Side-chain changes in a minibinder against a YHS domain protein

The surface that this binder covered, on a YHS domain protein from Bacteroidota, was made mostly of loops. It offered a patch of aromatic and aliphatic side chains, with acidic residues and a lysine close by. The binder was a largely helical minibinder of 88 residues.

Target sequence: MKKHIAIILVFLLHFFAFSQKTEHRNLDNKLAIQGYDPVSYIEQNKAVKGKKEFAVNVNGVIYYTSSAKNKELLKKFPTKYEPAYGGWCAFAMGDYGEKVEINPNTFKVIDGKTYLFYNKLFTNTLTSWNKNEEKLKKQANQNWEKLTKK

Starting binder sequence: QDPDYTDAQLEVFKAELFDLMDRLNAAEKNGDKAEEASLAAQIRALRNKVGPHTFFYLAILFGRREKRERQERGRAREANGLDHHEED

Backbone model:
């Protein structure tokens, strides 16, 4: 009886921790960034589509990287390579406090962190972001904190 | 800045954008380049009419509809055995 209770509690804690870590992330069936390589934004300043053979699981979040080198880098430094704001649009987070889909090819690296942007329907939010980046980044940080900490 | 639109006005603009986008998607599927260009111009005109923030809001709503419809097609295919994607 005590052994079963301990096993159930450990399982519930793992499930709860997993749910909290992925609850606010921009995922499609656990896959982040629509399968684009999170390492290449920082190391190559380039949007590169990853490959399933170089997948990395970061606490229930699946990333495809584009090479064995990038796979090992992501495994070693996951926090460095994960995008800002859970992979949601930085502009929408700053301007509206909303979770909005992104175009993986529309990005900006700021102080070693990848920011992703909506870019569709003749609307490129990176352009709007660049017009007021300091203010929007401050607001996005505040809005993201509010959404994720309750 | 964009005008303050009523909910009724926003629903009209939403219906306009959704109709234009559905017709654009159909024109692209059919390879009708003249219709694509005409519809793209109409979409740009709608953006200019309603303002960039209002248009972005409407574009977000369209994207959410497309995602829901894609997810519904995926579930229907799985239920019918038409799409067997393995997750490892």
């Amino acid at each position: 009886m005590k052994k079963h209770i301990a096993i159930i509690l450990v399982f519930l804690l793992h499930f709860f921790a997993f749910s909290q870590k992925t609850e606010h992330r921009n995922l499609d069936n656990k896959l982040a960034i629509q399968g684009y390589d999170p390492v290449s934004y920082i190391e190559q300043n380039k949007a590169v589509k990853g490959k399933k053979e170089f997948a990395v699981n970061v606490n229930g979040v699946i990333y495809y990287t584009s090479s064995a080198k990038n796979k090992e880098l992501l495994k070693k430094f996951p926090t460095k390579y994960e995008p800002a704001y859970g992979g949601w649009c930085a502009f929408a987070m700053g301007d509206y406090g909303e979770k909005v889909e992104i175009n993986p090819n529309t990005f900006k690296v700021i102080d070693g962190k990848t920011y992703l942007f909506y870019n569709k329907l003749f609307t490129n939010t990176l352009t709007s972001w660049n017009k007021n980046e300091e203010k929007l980044k401050k607001q996005a940080n505040q809005n993201w904190e509010k959404l994720t900490k309750k | 800045q964009d005008p303050d639109y009523t909910d009724a006005q926003l629903e009209v603009f939403k219906a306009e954008l959704f109709d234009l986008m559905d017709r654009l998607n159909a024109a692209e599927k059919n390879g009708d380049k003249a219709e694509e260009a005409s519809l793209a111009a109409q979409i740009r005109a709608l953006r200019n009419k309603v303002g960039p923030h209002t248009f972005f809001y409407l574009a977000i709503l369209f994207g959410r509809r497309e995602k829901r419809e894609r997810q519904e097609r995926g579930r229907a295919r799985e239920a019918n055995g038409l799409d067997h994607h393995e997750e490892d």

In the starting design, helix 3 of the binder supplied most of the interface. Its F56 lay against the target's F91, A92, Y96, Y118, T123 and T125, its I60 touched target V100, and its H53 hydrogen-bonded to target Y96. Binder R64 and E66 formed salt bridges with target E98 and K120, respectively. Binder M21 and F55 covered target L121, while binder A40 and I43 covered target F122.

Every statement about binding here came from a prediction, and the structures too were computed rather than measured.

1. The predicted verdict on A59Q was greatly improved binding over the start. The alanine, on helix 3, had only grazed target Y118 and L121. Glutamine lay against Y118 and hydrogen-bonded to the target's Y118 and T123 and to the backbone of its K120 and L121. An amide can both donate and accept hydrogen bonds, which probably suited the polar groups of this loop. Binder R47 also gained a bond to the backbone of target F122. This mutant became the running best.

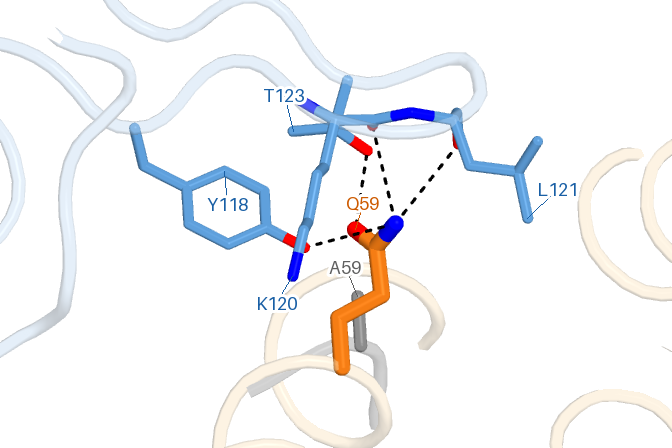
A59Q, with the old side chain in gray, the new one in orange, and target Y118, K120, L121 and T123 in blue. Throughout, dashed lines are the polar contacts of just the one model drawn; the text counts only contacts that most of the models share.

2. Under Q59L, predicted affinity for the target went down. Leucine rested against target Y118 and L121 but could make none of the glutamine's side-chain hydrogen bonds. The two residues are similar in size, so filling the space was apparently not enough. The running best kept Q59.

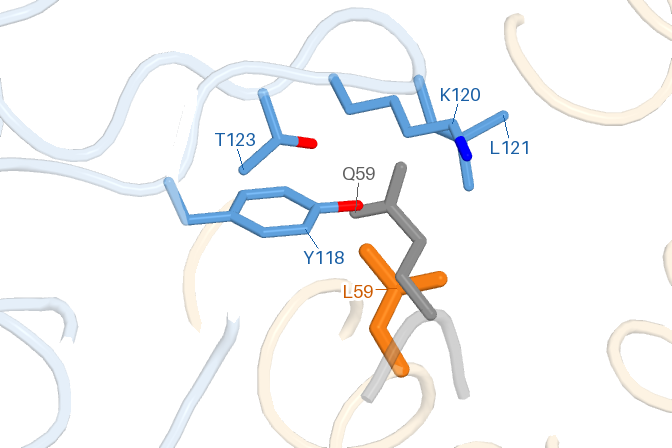
Q59L beside target Y118, K120, L121 and T123.

3. What Q59V produced was weaker predicted binding. The short, branched valine retained contact with target Y118, but the hydrogen bonds vanished and the binder shifted on the target. New contacts elsewhere, including binder F55 with target L121, evidently did not compensate, and the change was dropped.

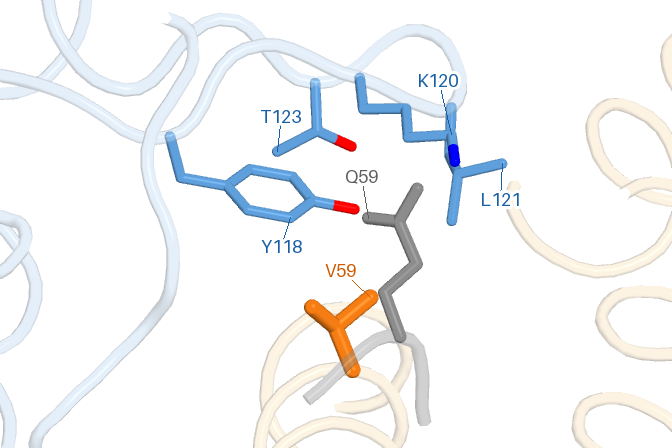
Q59V with target Y118, K120, L121 and T123.

4. As a result of I60W, computed affinity decreased. Isoleucine at this helix 3 position had touched target Y96 and V100 in the running best, whereas tryptophan touched only V100. The binder shifted, and its Q59 lost both its packing against target Y118 and its bond to the backbone of target L121. The large ring may have been too bulky to fit without disturbing its neighbor, and it was not kept.

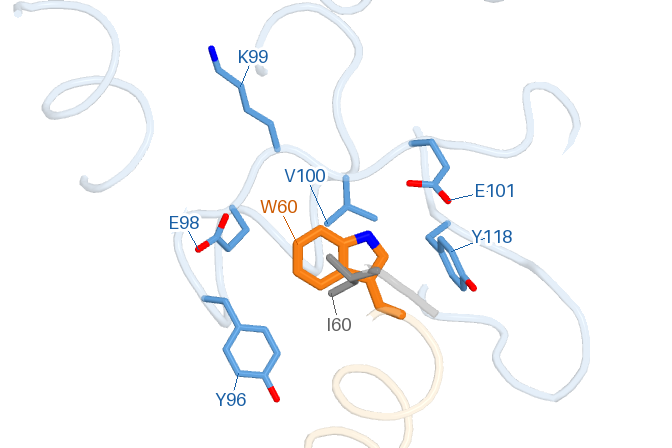
I60W among target Y96, E98, K99, V100, E101 and Y118.

5. With R47F, the binder was expected to hold the target less strongly. The arginine, on helix 2, had both leaned on target F122 and hydrogen-bonded to its backbone. Phenylalanine preserved only the packing, and binder Q59 also lost its bond to the backbone of target L121. Polar attachment to this loop seemed to be worth more than an added aromatic ring, and R47 stayed.

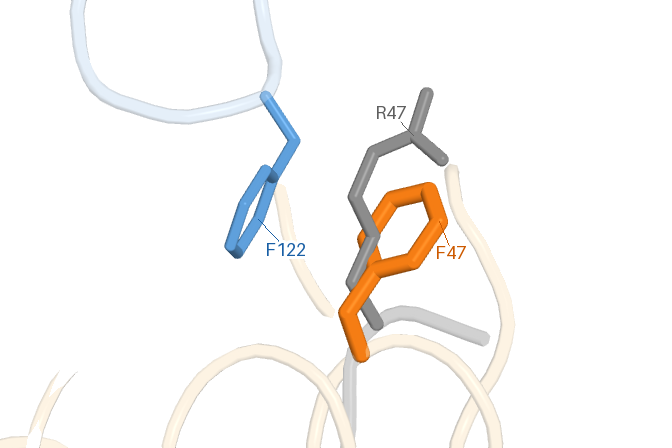
R47F next to target F122.

6. The computed verdict on I60M was essentially unchanged binding. Methionine met target Y96 and V100 just as isoleucine had, so a flexible hydrophobic chain appeared to be a fair substitute. Binder K67 picked up contacts with target D28 and W88 without clear benefit. The running best still carried A59Q alone.

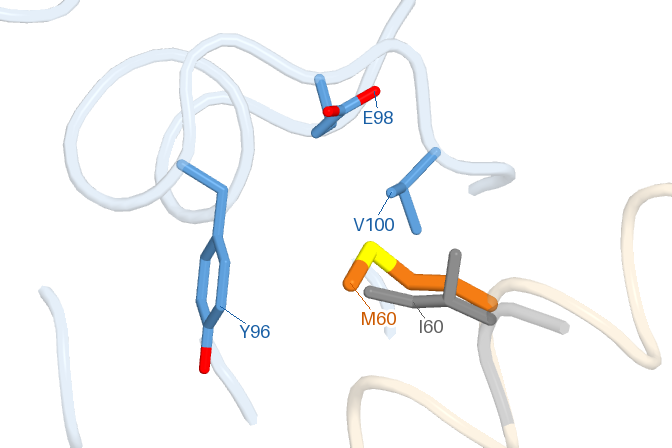
I60M with target Y96, E98 and V100.

7. Under R44I, modelled affinity went down. Arginine and isoleucine at this helix 2 position both lay against target F122, and no other contact changed. The contacts therefore did not explain the loss. R44 was retained.

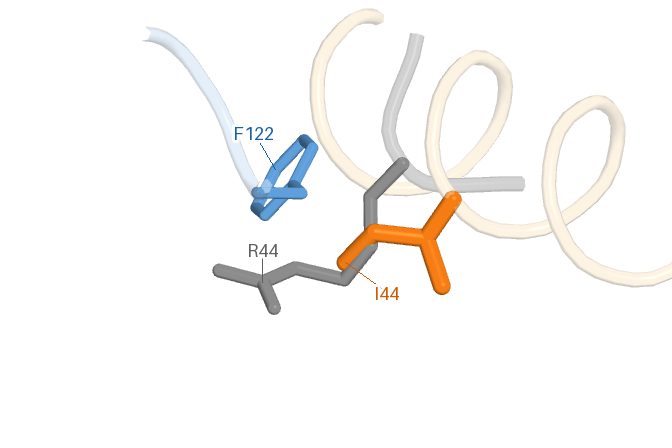
R44I beside target F122.

8. What G63K produced was far weaker predicted binding. The glycine, on helix 3, had scarcely reached target E101, and lysine formed a salt bridge with it. However, binder Q59 lost its bonds to the backbone of target K120 and L121. Glycine probably let the helix sit close to the target, so that a long side chain cost more in fit than it earned in charge pairing. The change was discarded.

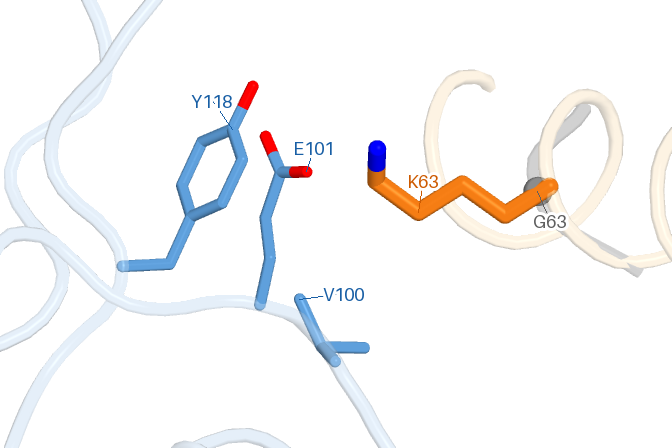
G63K near target V100, E101 and Y118, with the old binder laid onto the new pose.

9. As a result of I60R, predicted affinity increased. Arginine kept the contacts that isoleucine had made with target Y96 and V100 and added a salt bridge to target E98. Its slender hydrocarbon stem and charged tip plausibly matched a site where a hydrophobic patch bordered an acid. Methionine, also long and flexible but uncharged, had brought no such gain. A59Q/I60R became the running best.

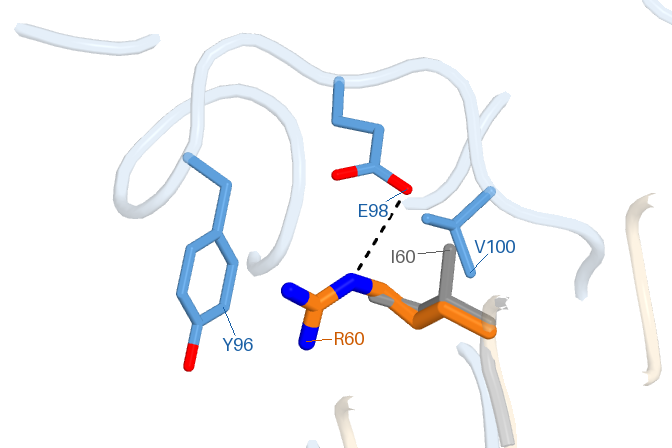
I60R with target Y96, E98 and V100.

10. Once changed by M21Y, the binder was predicted to bind less strongly. Methionine, on helix 1, had rested on target L121, while tyrosine lay against target K120 instead. Binder L24 also lost touch with L121, and binder Q59 lost its bonds to target Y118 and the K120 backbone. The rigid ring seemed to unsettle the grip on this loop despite new contacts elsewhere, and M21 stayed.

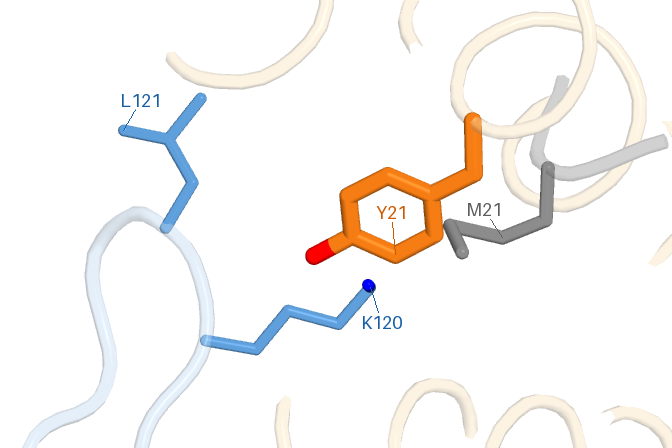
M21Y beside target K120 and L121.

11. The predicted verdict on Q59V, now made alongside R60, was reduced binding. Valine again touched target Y118 without replacing the glutamine's hydrogen bonds, and binder R47 lost its hold on target F122. The salt bridge from R60 had evidently not made the amide dispensable. The running best was unchanged.

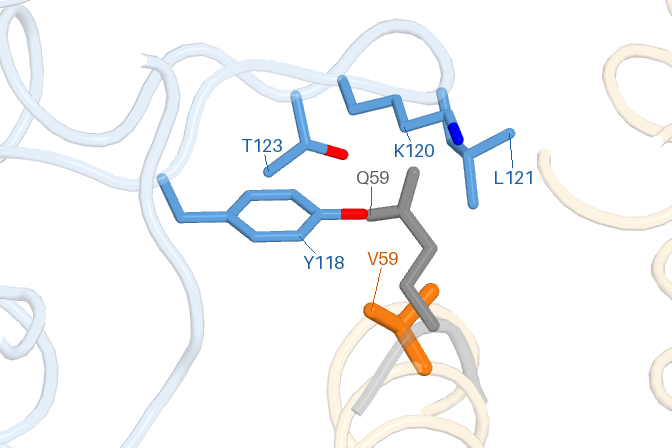
Q59V shown with target Y118, K120, L121 and T123.

12. Under H84P, computed affinity went up. The histidine, in the loop near the binder's C-terminus, had made no lasting contact with the target, and proline only brushed target N29. Elsewhere, binder F55 and R60 gained packing against target F122 and E98, respectively, and binder K67 gained a hydrogen bond to target N26. Proline restricts the backbone and may have steadied the loop, since its own contact hardly explained the gain. A59Q/I60R/H84P became the running best.

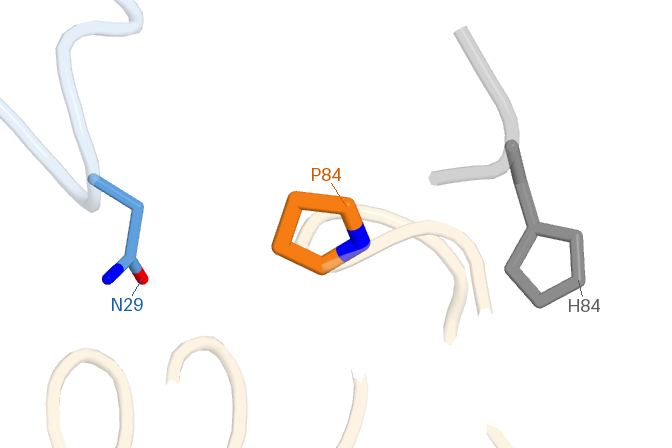
H84P near target N29, with the old binder laid onto the new pose.

13. What R70Y produced was much weaker modelled binding. The arginine, on helix 3, had formed salt bridges with target D28 and E101, whereas tyrosine offered a hydrogen bond to D28. The losses spread to its neighbors: binder E66 lost its salt bridge to target K120, and binder K67 lost its contacts with target D28 and W88. This wider disturbance suggested that a bulky ring fitted poorly here. The change was not carried forward.

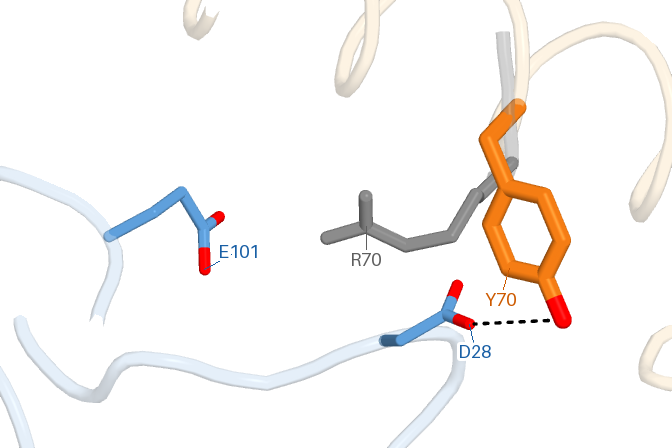
R70Y with target D28 and E101.

14. After Q71L, predicted affinity roughly held. The glutamine, on helix 3, had hydrogen-bonded to the backbone of target L27 and, through its own backbone, to target N29. Leucine instead lay against target D28 and N29. Trading hydrogen bonds for packing seemed about even here, unlike at binder position 59. The running best kept Q71.

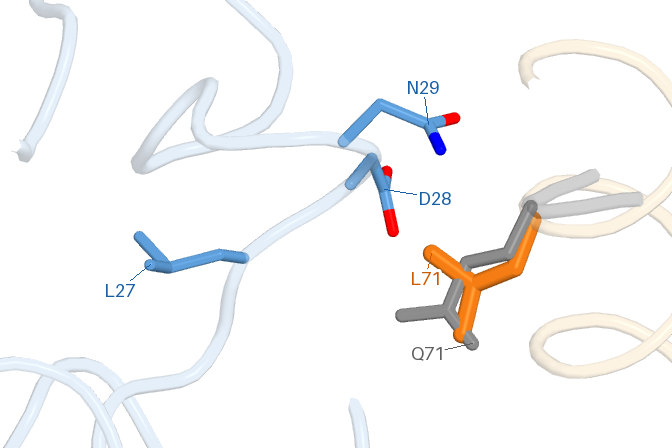
Q71L beside target L27, D28 and N29.

15. With R70M, the binder was expected to bind about as strongly as the running best. Methionine gave up the salt bridges to target D28 and E101 and simply rested on D28, but the neighboring contacts survived. The large penalty for tyrosine was thus more likely a matter of shape than of lost charge. R70 remained in place.

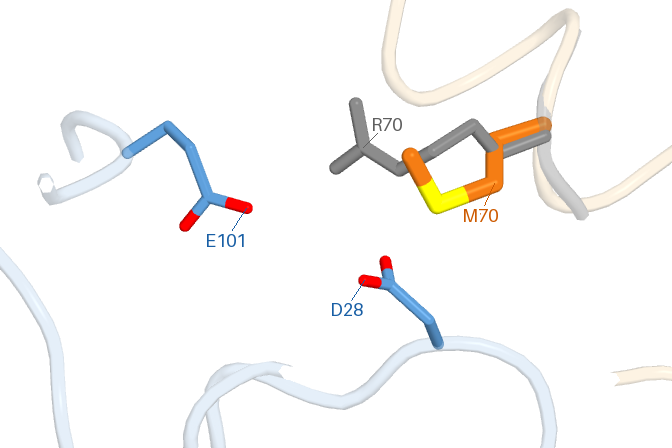
R70M with target D28 and E101.

16. The computed verdict on R60L was reduced binding. Leucine reached only target V100, giving up arginine's packing against target Y96 and E98 and its salt bridge to E98. This agreed with the idea that the position rewarded reach and positive charge together, and R60 was kept.

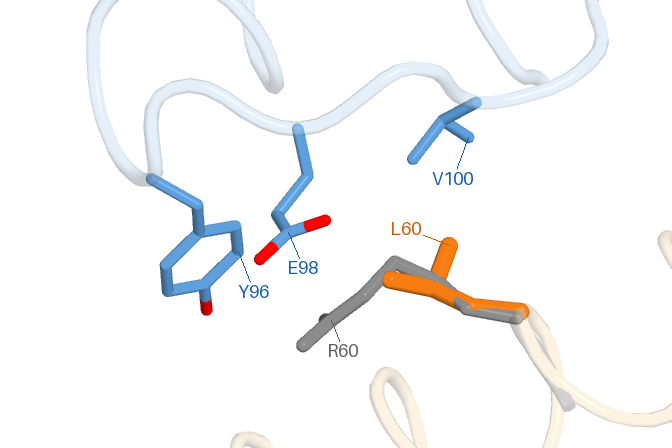
R60L beside target Y96, E98 and V100.

The best design overall was A59Q/I60R/H84P. It was predicted to bind far better than the start, and its interface was modelled with confidence.

Final binder sequence: QDPDYTDAQLEVFKAELFDLMDRLNAAEKNGDKAEEASLAAQIRALRNKVGPHTFFYLQRLFGRREKRERQERGRAREANGLDPHEED

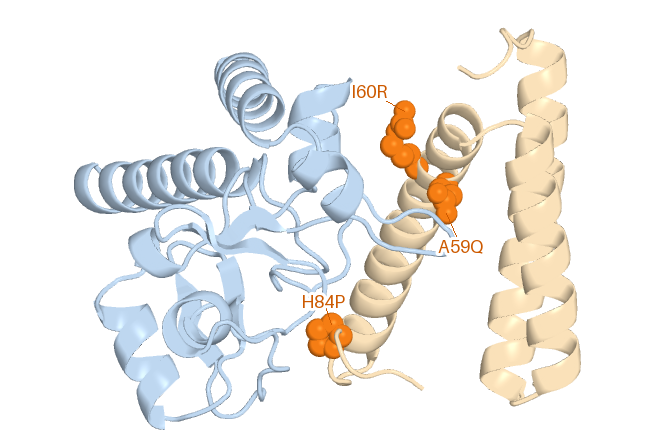
The whole final complex, with the target in pale blue, the binder in pale orange, and the side chains that differ from the start as orange spheres.

The predictions favored, above all, a binder that hydrogen-bonded to the target loop from Y118 to T123 while covering its hydrophobic side chains. That called for glutamine at binder position 59 and arginine at 47, with M21 and R44 left in place. Binder position 60 did best with arginine, which spanned target Y96, V100 and E98, and position 84 did better with proline than with histidine. Binder F56 on the aromatic patch, L24, I43 and F55 around target L121 and F122, and the salt bridges from binder R64, E66, K67 and D83 also formed part of the interface, although none of these residues was varied.

Binder positions 70 and 71 were more forgiving, accepting methionine and leucine, respectively. The predictions disfavored nonpolar replacements at binder positions 44, 47 and 59, leucine in place of R60, lysine in place of G63, and the aromatic rings tried at 21, 60 and 70. On this target, new contacts did not pay when they came at the expense of the hydrogen bonds made by binder Q59.